The target is the DUF3850 domain-containing protein from Lactococcus lactis.

Target sequence: MKVHERTADVRVFEDVESGVMPFKACFNDCNYEVGDIIELKAYKADCYVRKDLNAYIGEVNPLNGGWLYCKKSKAETVRLKILKVIHYGKEQGAEDYVILEFEVLDK

Starting nanobody sequence: EVQLVESGGGLVQPGGSLTLSCAASGFTFSIVLNAWYRQAPGKKRELVAFYFSNGFTYYMDSVKGRFTISRDNAKNSVYLQMNSLRAEDTAVYYCAAEDRRTKSWSWGQGTLVTVSS

Backbone model:
Amino acid sequence: MKVHERTADVRVFEDVESGVMPFKACFNDCNYEVGDIIELKAYKADCYVRKDLNAYIGEVNPLNGGWLYCKKSKAETVRLKILKVIHYGKEQGAEDYVILEFEVLDK
Amino acid sequence: EVQLVESGGGLVQPGGSLTLSCAASGFTFSIVLNAWYRQAPGKKRELVAFYFSNGFTYYMDSVKGRFTISRDNAKNSVYLQMNSLRAEDTAVYYCAAEDRRTKSWSWGQGTLVTVSS
Repeated sequence: MKVHERTADVRVFEDVESGVMPFKACFNDCNYEVGDIIELKAYKADCYVRKDLNAYIGEVNPLNGGWLYCKKSKAETVRLKILKVIHYGKEQGAEDYVILEFEVLDK
Repeated sequence: EVQLVESGGGLVQPGGSLTLSCAASGFTFSIVLNAWYRQAPGKKRELVAFYFSNGFTYYMDSVKGRFTISRDNAKNSVYLQMNSLRAEDTAVYYCAAEDRRTKSWSWGQGTLVTVSS
């Protein structure tokens, strides 16, 4: 099973992490398969971010609204197991797009 | 920073029409605006329409013949023309993009469409 690393803007990241968005349409540039893992990392303004664990002690980074810029190795990460891959467009001569259905794995 | 901004939502009566717009701002040269999603209260988000690079389009079954997705590459914008609106179309509508350079996923804050008499 392959592991695919992707980034998502914090808004997308939160919706995926919460289960509100259990699917995503995207380019099939890495041959997604059922059972593969997406390692999704939180991103803002082309930088990795993590949740501000100290927001409850009275200080929040106002640039990130509860998020802190960080190194990739510290980025807030959610793992998704691909349950279904639905192909669109390829037989019509378009770019190879897929809809990935996935579930959030526990960390 | 690239931002996606949806607009054009509002309150409309059944049978009415609305046009939703979405534009990317900032450095957008690698951003592809290609989809509309929606989320009704208490439900999961669903794909409404998709615009492929060759002009082919996808629509969810319940909106075929009523909704039209279109794209203006010069303005880096995507549109959703919604006609013959029904109460079931009430939702927050989100445009979606992928950055082809970084492969990052993004969507905007959404625009609310309420269909009510």

All structures and binding effects described here are inferred by computation, and none is measured.

The first candidate carries T57K in the binder's CDR2 (numbering is sequential along each chain), where the threonine has no stable contact with the target. Predicted affinity is essentially unchanged. The lysine finds no partner either, which probably explains the indifference, and the starting design remains the current lead.

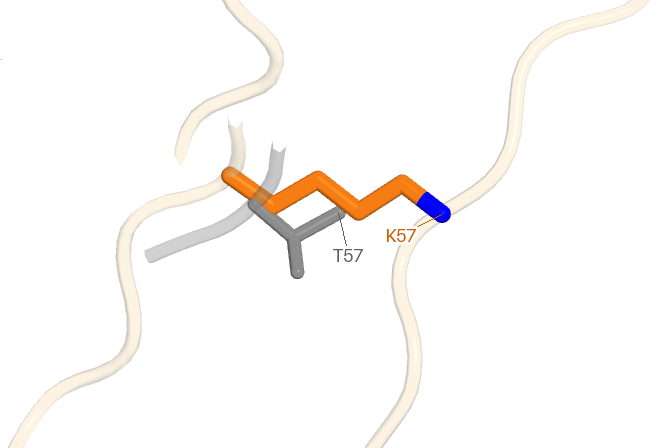
T57K, with no target residue near enough to draw; close-ups show the old side chain in gray, the new one in orange and target residues in blue. The close-ups each come from a single predicted structure, whose polar contacts are dashed; the text follows the consensus of the predictions, so the two can differ.

E98D shortens a CDR3 glutamate that lies against target C26 and F27 and hydrogen-bonds to the F27 backbone. The modelled interaction holds steady, and the substitution is not kept. Aspartate gives up the packing against F27 but retains the C26 contact and the hydrogen bond, suggesting that a shorter acid can do the essential work.

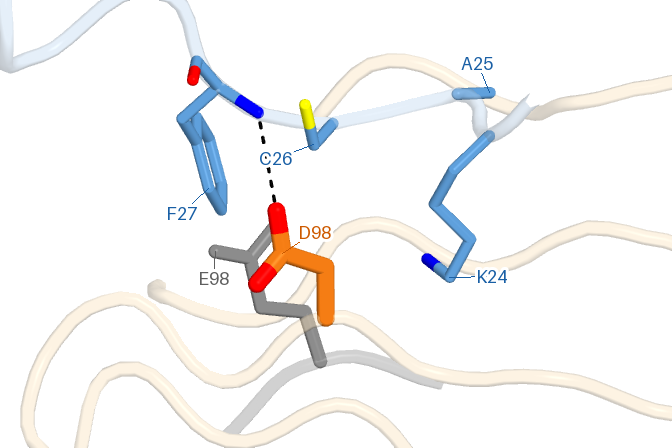
E98D beside target K24, A25, C26 and F27.

E98V replaces the same glutamate, with its hold on target C26 and F27, by a small branched hydrophobic residue. Predicted affinity falls sharply. The candidate cannot be placed reliably on the target, so there are no new contacts to read. Valine has neither a charge nor a side chain capable of hydrogen bonding, and either loss could matter. E98 stays.

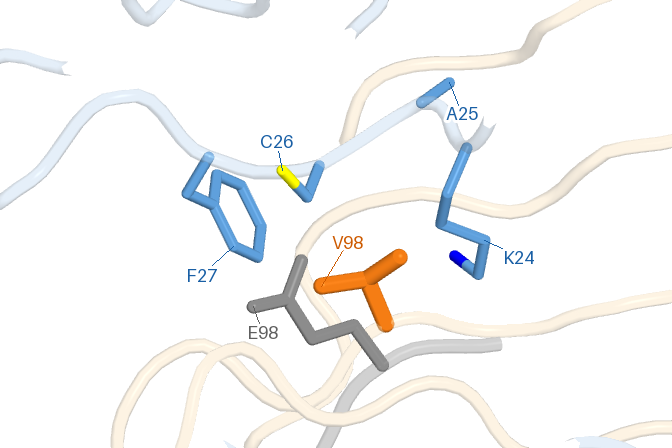
E98V superimposed on the current lead's pose, with target K24, A25, C26 and F27.

Further along CDR3, S104H changes a serine that touches and hydrogen-bonds to target T7. The predicted effect is large and positive. Histidine hydrogen-bonds to the side chain and backbone of T7 and to target D9, while lying against T7, A8, D9 and Y43. Elsewhere, binder R100 gains a salt bridge to target D29. The likely advantage is a ring that covers more of this strand than serine can while still satisfying its polar groups. This candidate becomes the current lead.

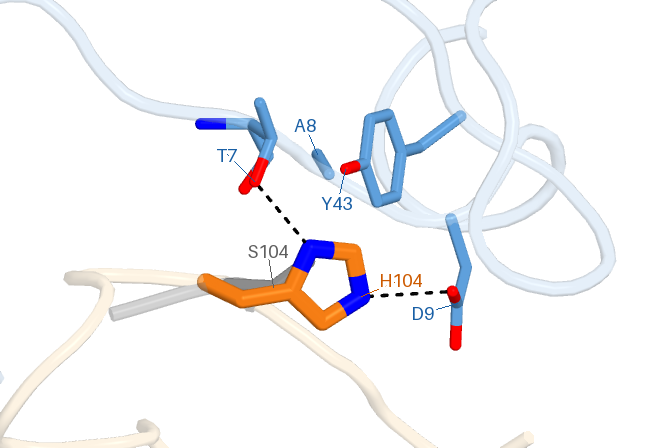
S104H with target T7, A8, D9 and Y43.

W105K alters the next CDR3 residue. The tryptophan sits among target R6, A8, V12, K24, C26, I38, L40 and F102, and its backbone pairs with that of target T7 and D9. The modelled interaction gets much weaker, and no dependable binding arrangement emerges. A flexible, charged lysine is presumably a poor occupant for a largely hydrophobic pocket, so the tryptophan is retained.

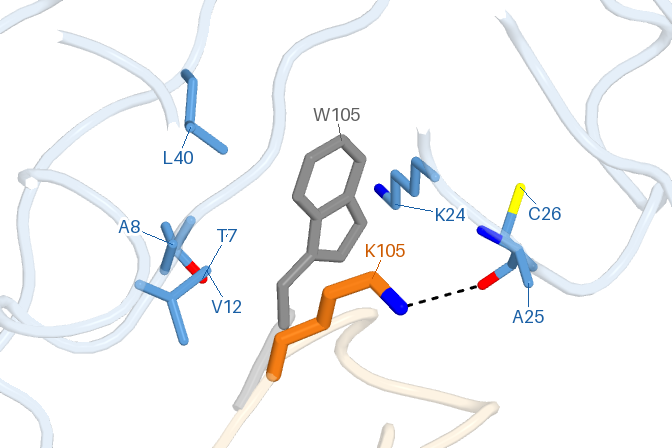
W105K among target T7, A8, V12, K24, A25, C26 and L40.

R101V removes a CDR3 arginine that pairs with target D46 in the starting model but has no lasting contact in the current lead. The predicted effect is neutral. Valine also stays clear of the target, so the position appears to contribute little, and the substitution is set aside.

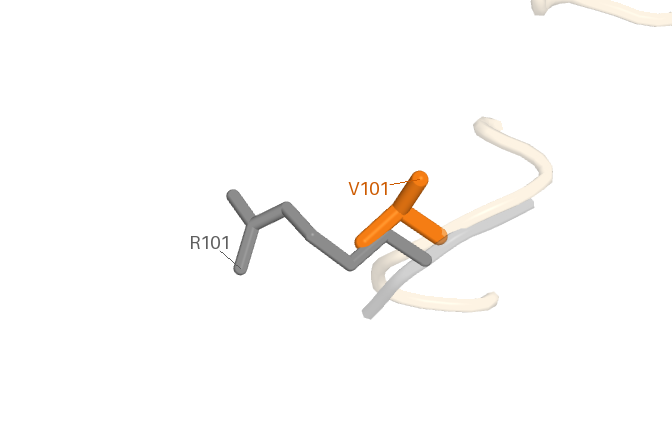
R101V, with no target residue close enough to be shown.

With E98Q, an amide replaces the acid that rests on target C26 and F27 and bonds to the F27 backbone. Predicted affinity falls steeply, leaving no trustworthy model of the complex. Glutamine is almost the same size as glutamate and can still form hydrogen bonds. Since aspartate is tolerated, the carboxylate itself seems to be what counts, and the current lead keeps it.

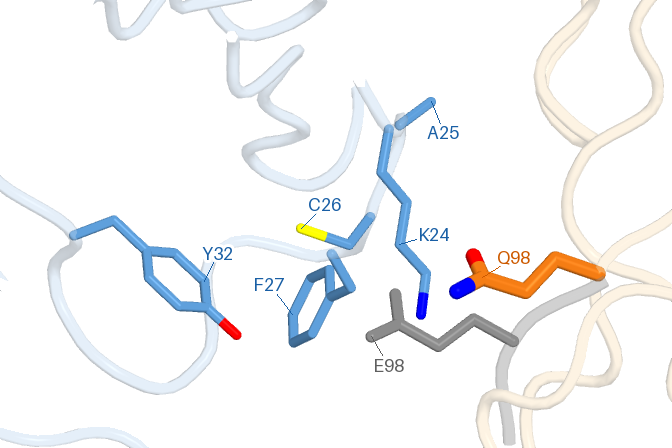
E98Q near target K24, A25, C26, F27 and Y32.

In CDR1, N34M replaces an asparagine that only grazes target Y97. The modelled interaction gets stronger. Methionine makes no persistent target contact of its own, but its neighbor L33 now settles against target A25, C26 and F27, while binder V32 leaves F27. The benefit may therefore be indirect, arising from how the loop is seated. N34M joins S104H in the current lead.

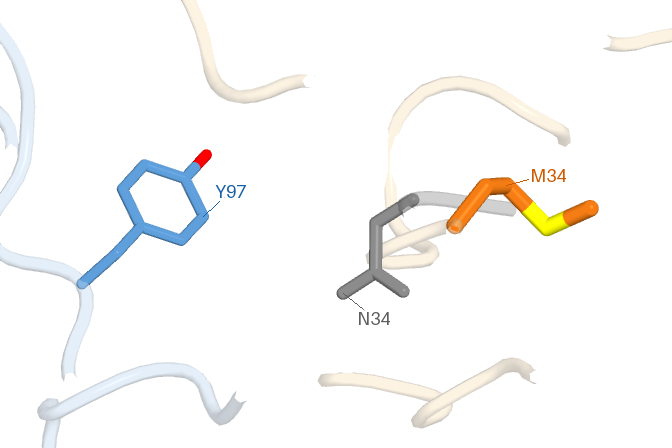
N34M and target Y97.

L33V trims that neighboring leucine, which touches target A25, C26, F27 and Y97. There is no appreciable change in predicted affinity. Valine reaches only C26 and Y97, but binder V32 returns to F27 and binder E98 forms a salt bridge with target K24. These and other shifts may roughly cancel, and L33 is retained.

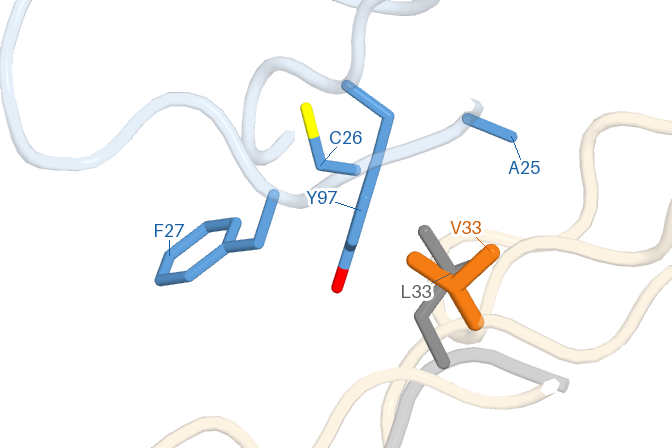
L33V facing target A25, C26, F27 and Y97.

H104R puts a long, positively charged side chain in place of the histidine that engages target T7, A8, D9 and Y43. The modelled interaction is about as strong as before. Arginine keeps the Y43 contact and exchanges the rest for salt bridges to target D9 and D46. Charge pairing plausibly offsets the lost fit along the strand, and histidine stays in the current lead.

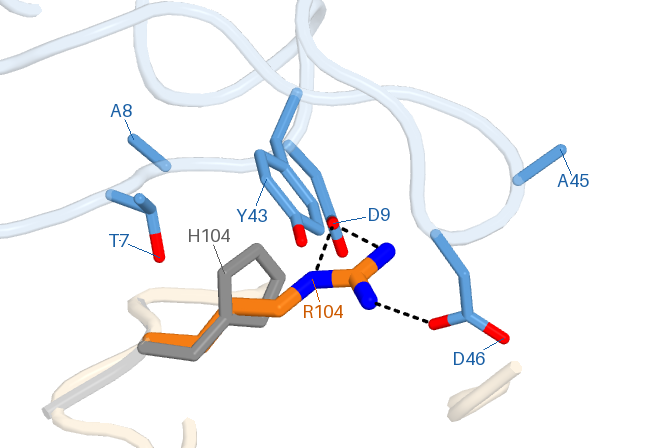
H104R with target T7, A8, D9, Y43, A45 and D46.

W105R exchanges the tryptophan in the pocket around target V12, C26, I38 and L40 for arginine. The predicted effect is strongly negative, and the binder has no credible placement. Although arginine is large and ends in a flat group, burying its charge among these nonpolar side chains is probably costly. The candidate is dropped.

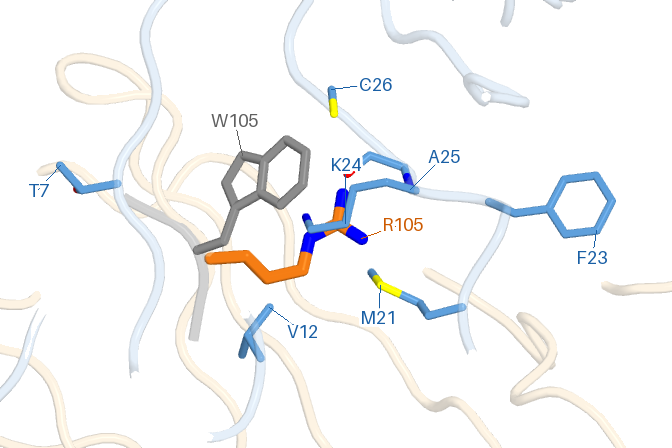
W105R overlaid on the current lead's pose, with target T7, V12, M21, F23, K24, A25 and C26.

W105Y offers a different aromatic ring to the same pocket, where tryptophan's partners include target A8, V12, K24, I38 and L40. Predicted affinity falls, though less than with lysine or arginine. Tyrosine preserves the backbone pairing with target T7 and D9 and adds a hydrogen bond to the target A25 backbone, but it packs only against K24. The smaller ring apparently leaves too much of the pocket unfilled, and W105 remains.

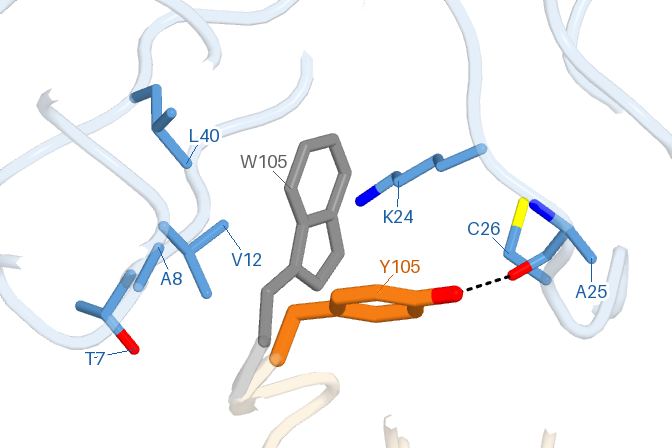
W105Y among target T7, A8, V12, K24, A25, C26 and L40.

E98W brings a large aromatic side chain to the site where glutamate meets target C26 and F27. The modelled interaction becomes far weaker, with no reliable complex to inspect. Crowding may contribute, but the simpler inference is the missing carboxylate, a loss shared with valine and glutamine. The current lead is unchanged.

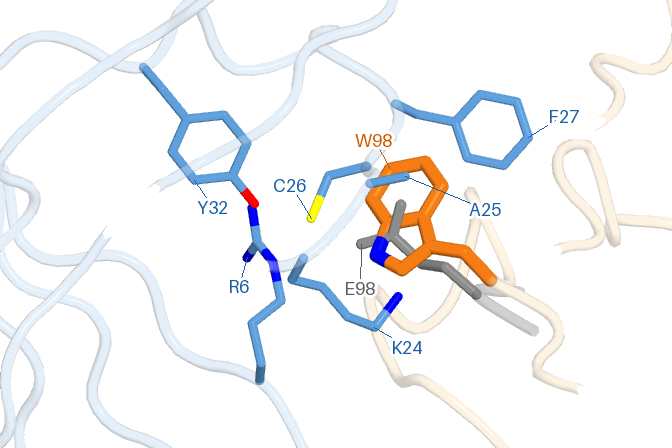
E98W placed on the current lead's pose, with target R6, K24, A25, C26, F27 and Y32.

In CDR2, F52M replaces a phenylalanine that rests on target G89 and Y97 in the current lead. Predicted affinity rises. Methionine keeps Y97 and contacts target Y88 in place of G89, while the contact with target A94 passes from binder F56 to binder N54. A flexible hydrophobic chain may fit against these tyrosines more comfortably than a rigid ring. F52M is carried forward with N34M and S104H.

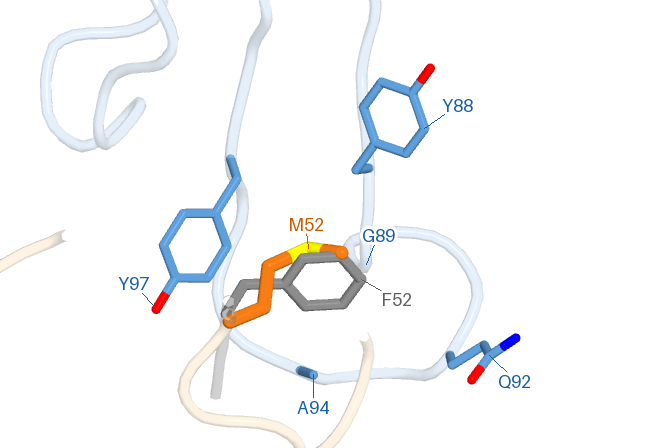
F52M beside target Y88, G89, Q92, A94 and Y97.

H104R is now made in this updated background, where histidine still lies along target T7, A8, D9 and Y43. The predicted effect is negative. Arginine hydrogen-bonds to T7, touches Y43 and pairs with target D46, but lacks the D9 salt bridge of the earlier arginine candidate. Losing D9 could explain the difference, although the contacts do not show how a change in CDR2 would cause it. H104 is kept.

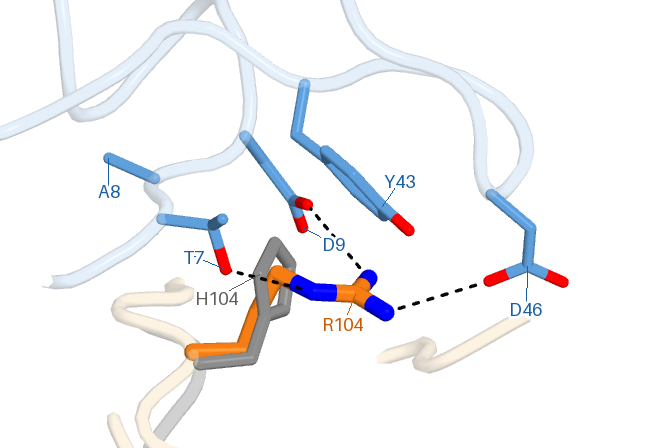
H104R in the M52 background, with target T7, A8, D9, Y43 and D46.

R100P introduces proline at a CDR3 position where arginine leans on target F27 and forms salt bridges with target D29 and E95. The modelled interaction gets weaker. Proline still touches F27 but cannot pair with the acids, and a new salt bridge between binder E98 and target K24 does not make up the difference. Lost charge pairing is the likely cause, perhaps with some backbone strain, so R100 stays.

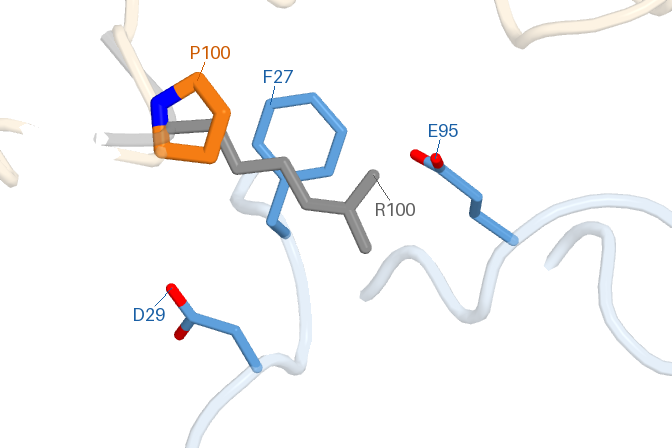
R100P with target F27, D29 and E95.

E98V is also made in the updated background, where glutamate still contacts target C26 and F27 and bonds to the F27 backbone. Predicted affinity falls by a wide margin, and the substitution is rejected. Here the model can be read: valine touches F27 but loses the hydrogen bond and C26, and binder L33 comes away from C26 and F27. This suggests that the acid helps seat the neighboring CDR1 as well as its own loop.

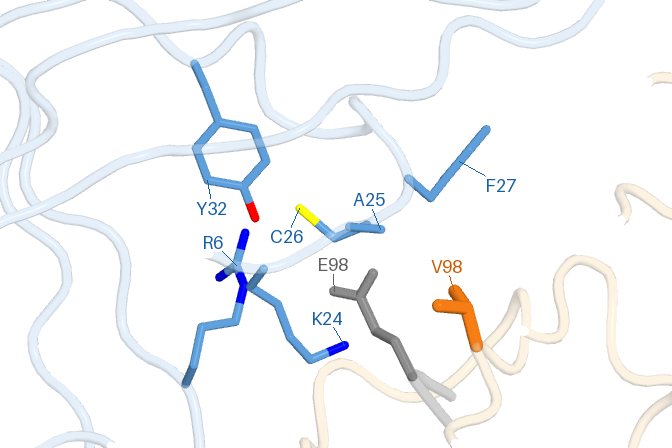
E98V near target R6, K24, A25, C26, F27 and Y32.

The best design overall combines N34M, F52M and S104H. Its predicted affinity is far above that of the start, and its interface is modelled with confidence.

Final sequence: EVQLVESGGGLVQPGGSLTLSCAASGFTFSIVLMAWYRQAPGKKRELVAFYMSNGFTYYMDSVKGRFTISRDNAKNSVYLQMNSLRAEDTAVYYCAAEDRRTKHWSWGQGTLVTVSS

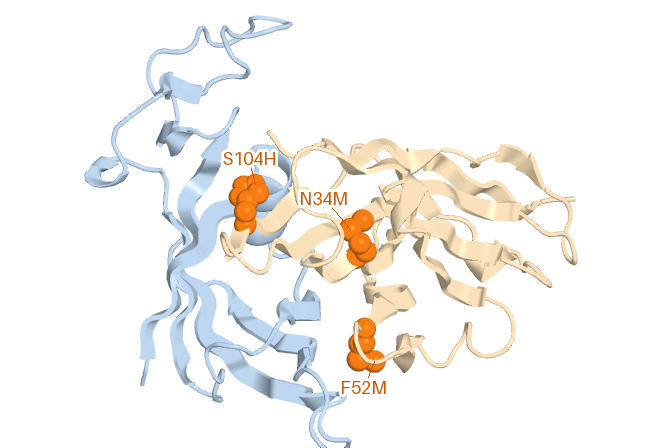
The final complex, with the target in pale blue, the binder in pale orange and side chains that differ from the start as orange spheres.

Against this target, the predictions favor a binder anchored through CDR3. Position 105 does best with tryptophan, filling the hydrophobic pocket while its backbone pairs with target T7 and D9. Position 98 calls for an acid, either glutamate or aspartate, at the target F27 backbone. Histidine is the most dependable residue tried at 104, combining packing with hydrogen bonds to T7 and D9, and arginine at 100 complements target D29 and E95.

Around that anchor, the models prefer methionine at 52, against target Y88 and Y97, and at 34, where it seems to act indirectly. Leucine and valine serve about equally at 33. The binder's framework residues Y37, R45, L47 and W107 and its CDR2 aromatics F50 and Y58 also sit in the modelled interface, though no substitution tests them. Positions 57 and 101 are indifferent to the changes tried.

The predictions argue most strongly against a positive charge at 105 or an uncharged residue at 98, even one as similar as glutamine. They also disfavor a smaller ring at 105 and proline at 100, and arginine at 104 is at best an even trade.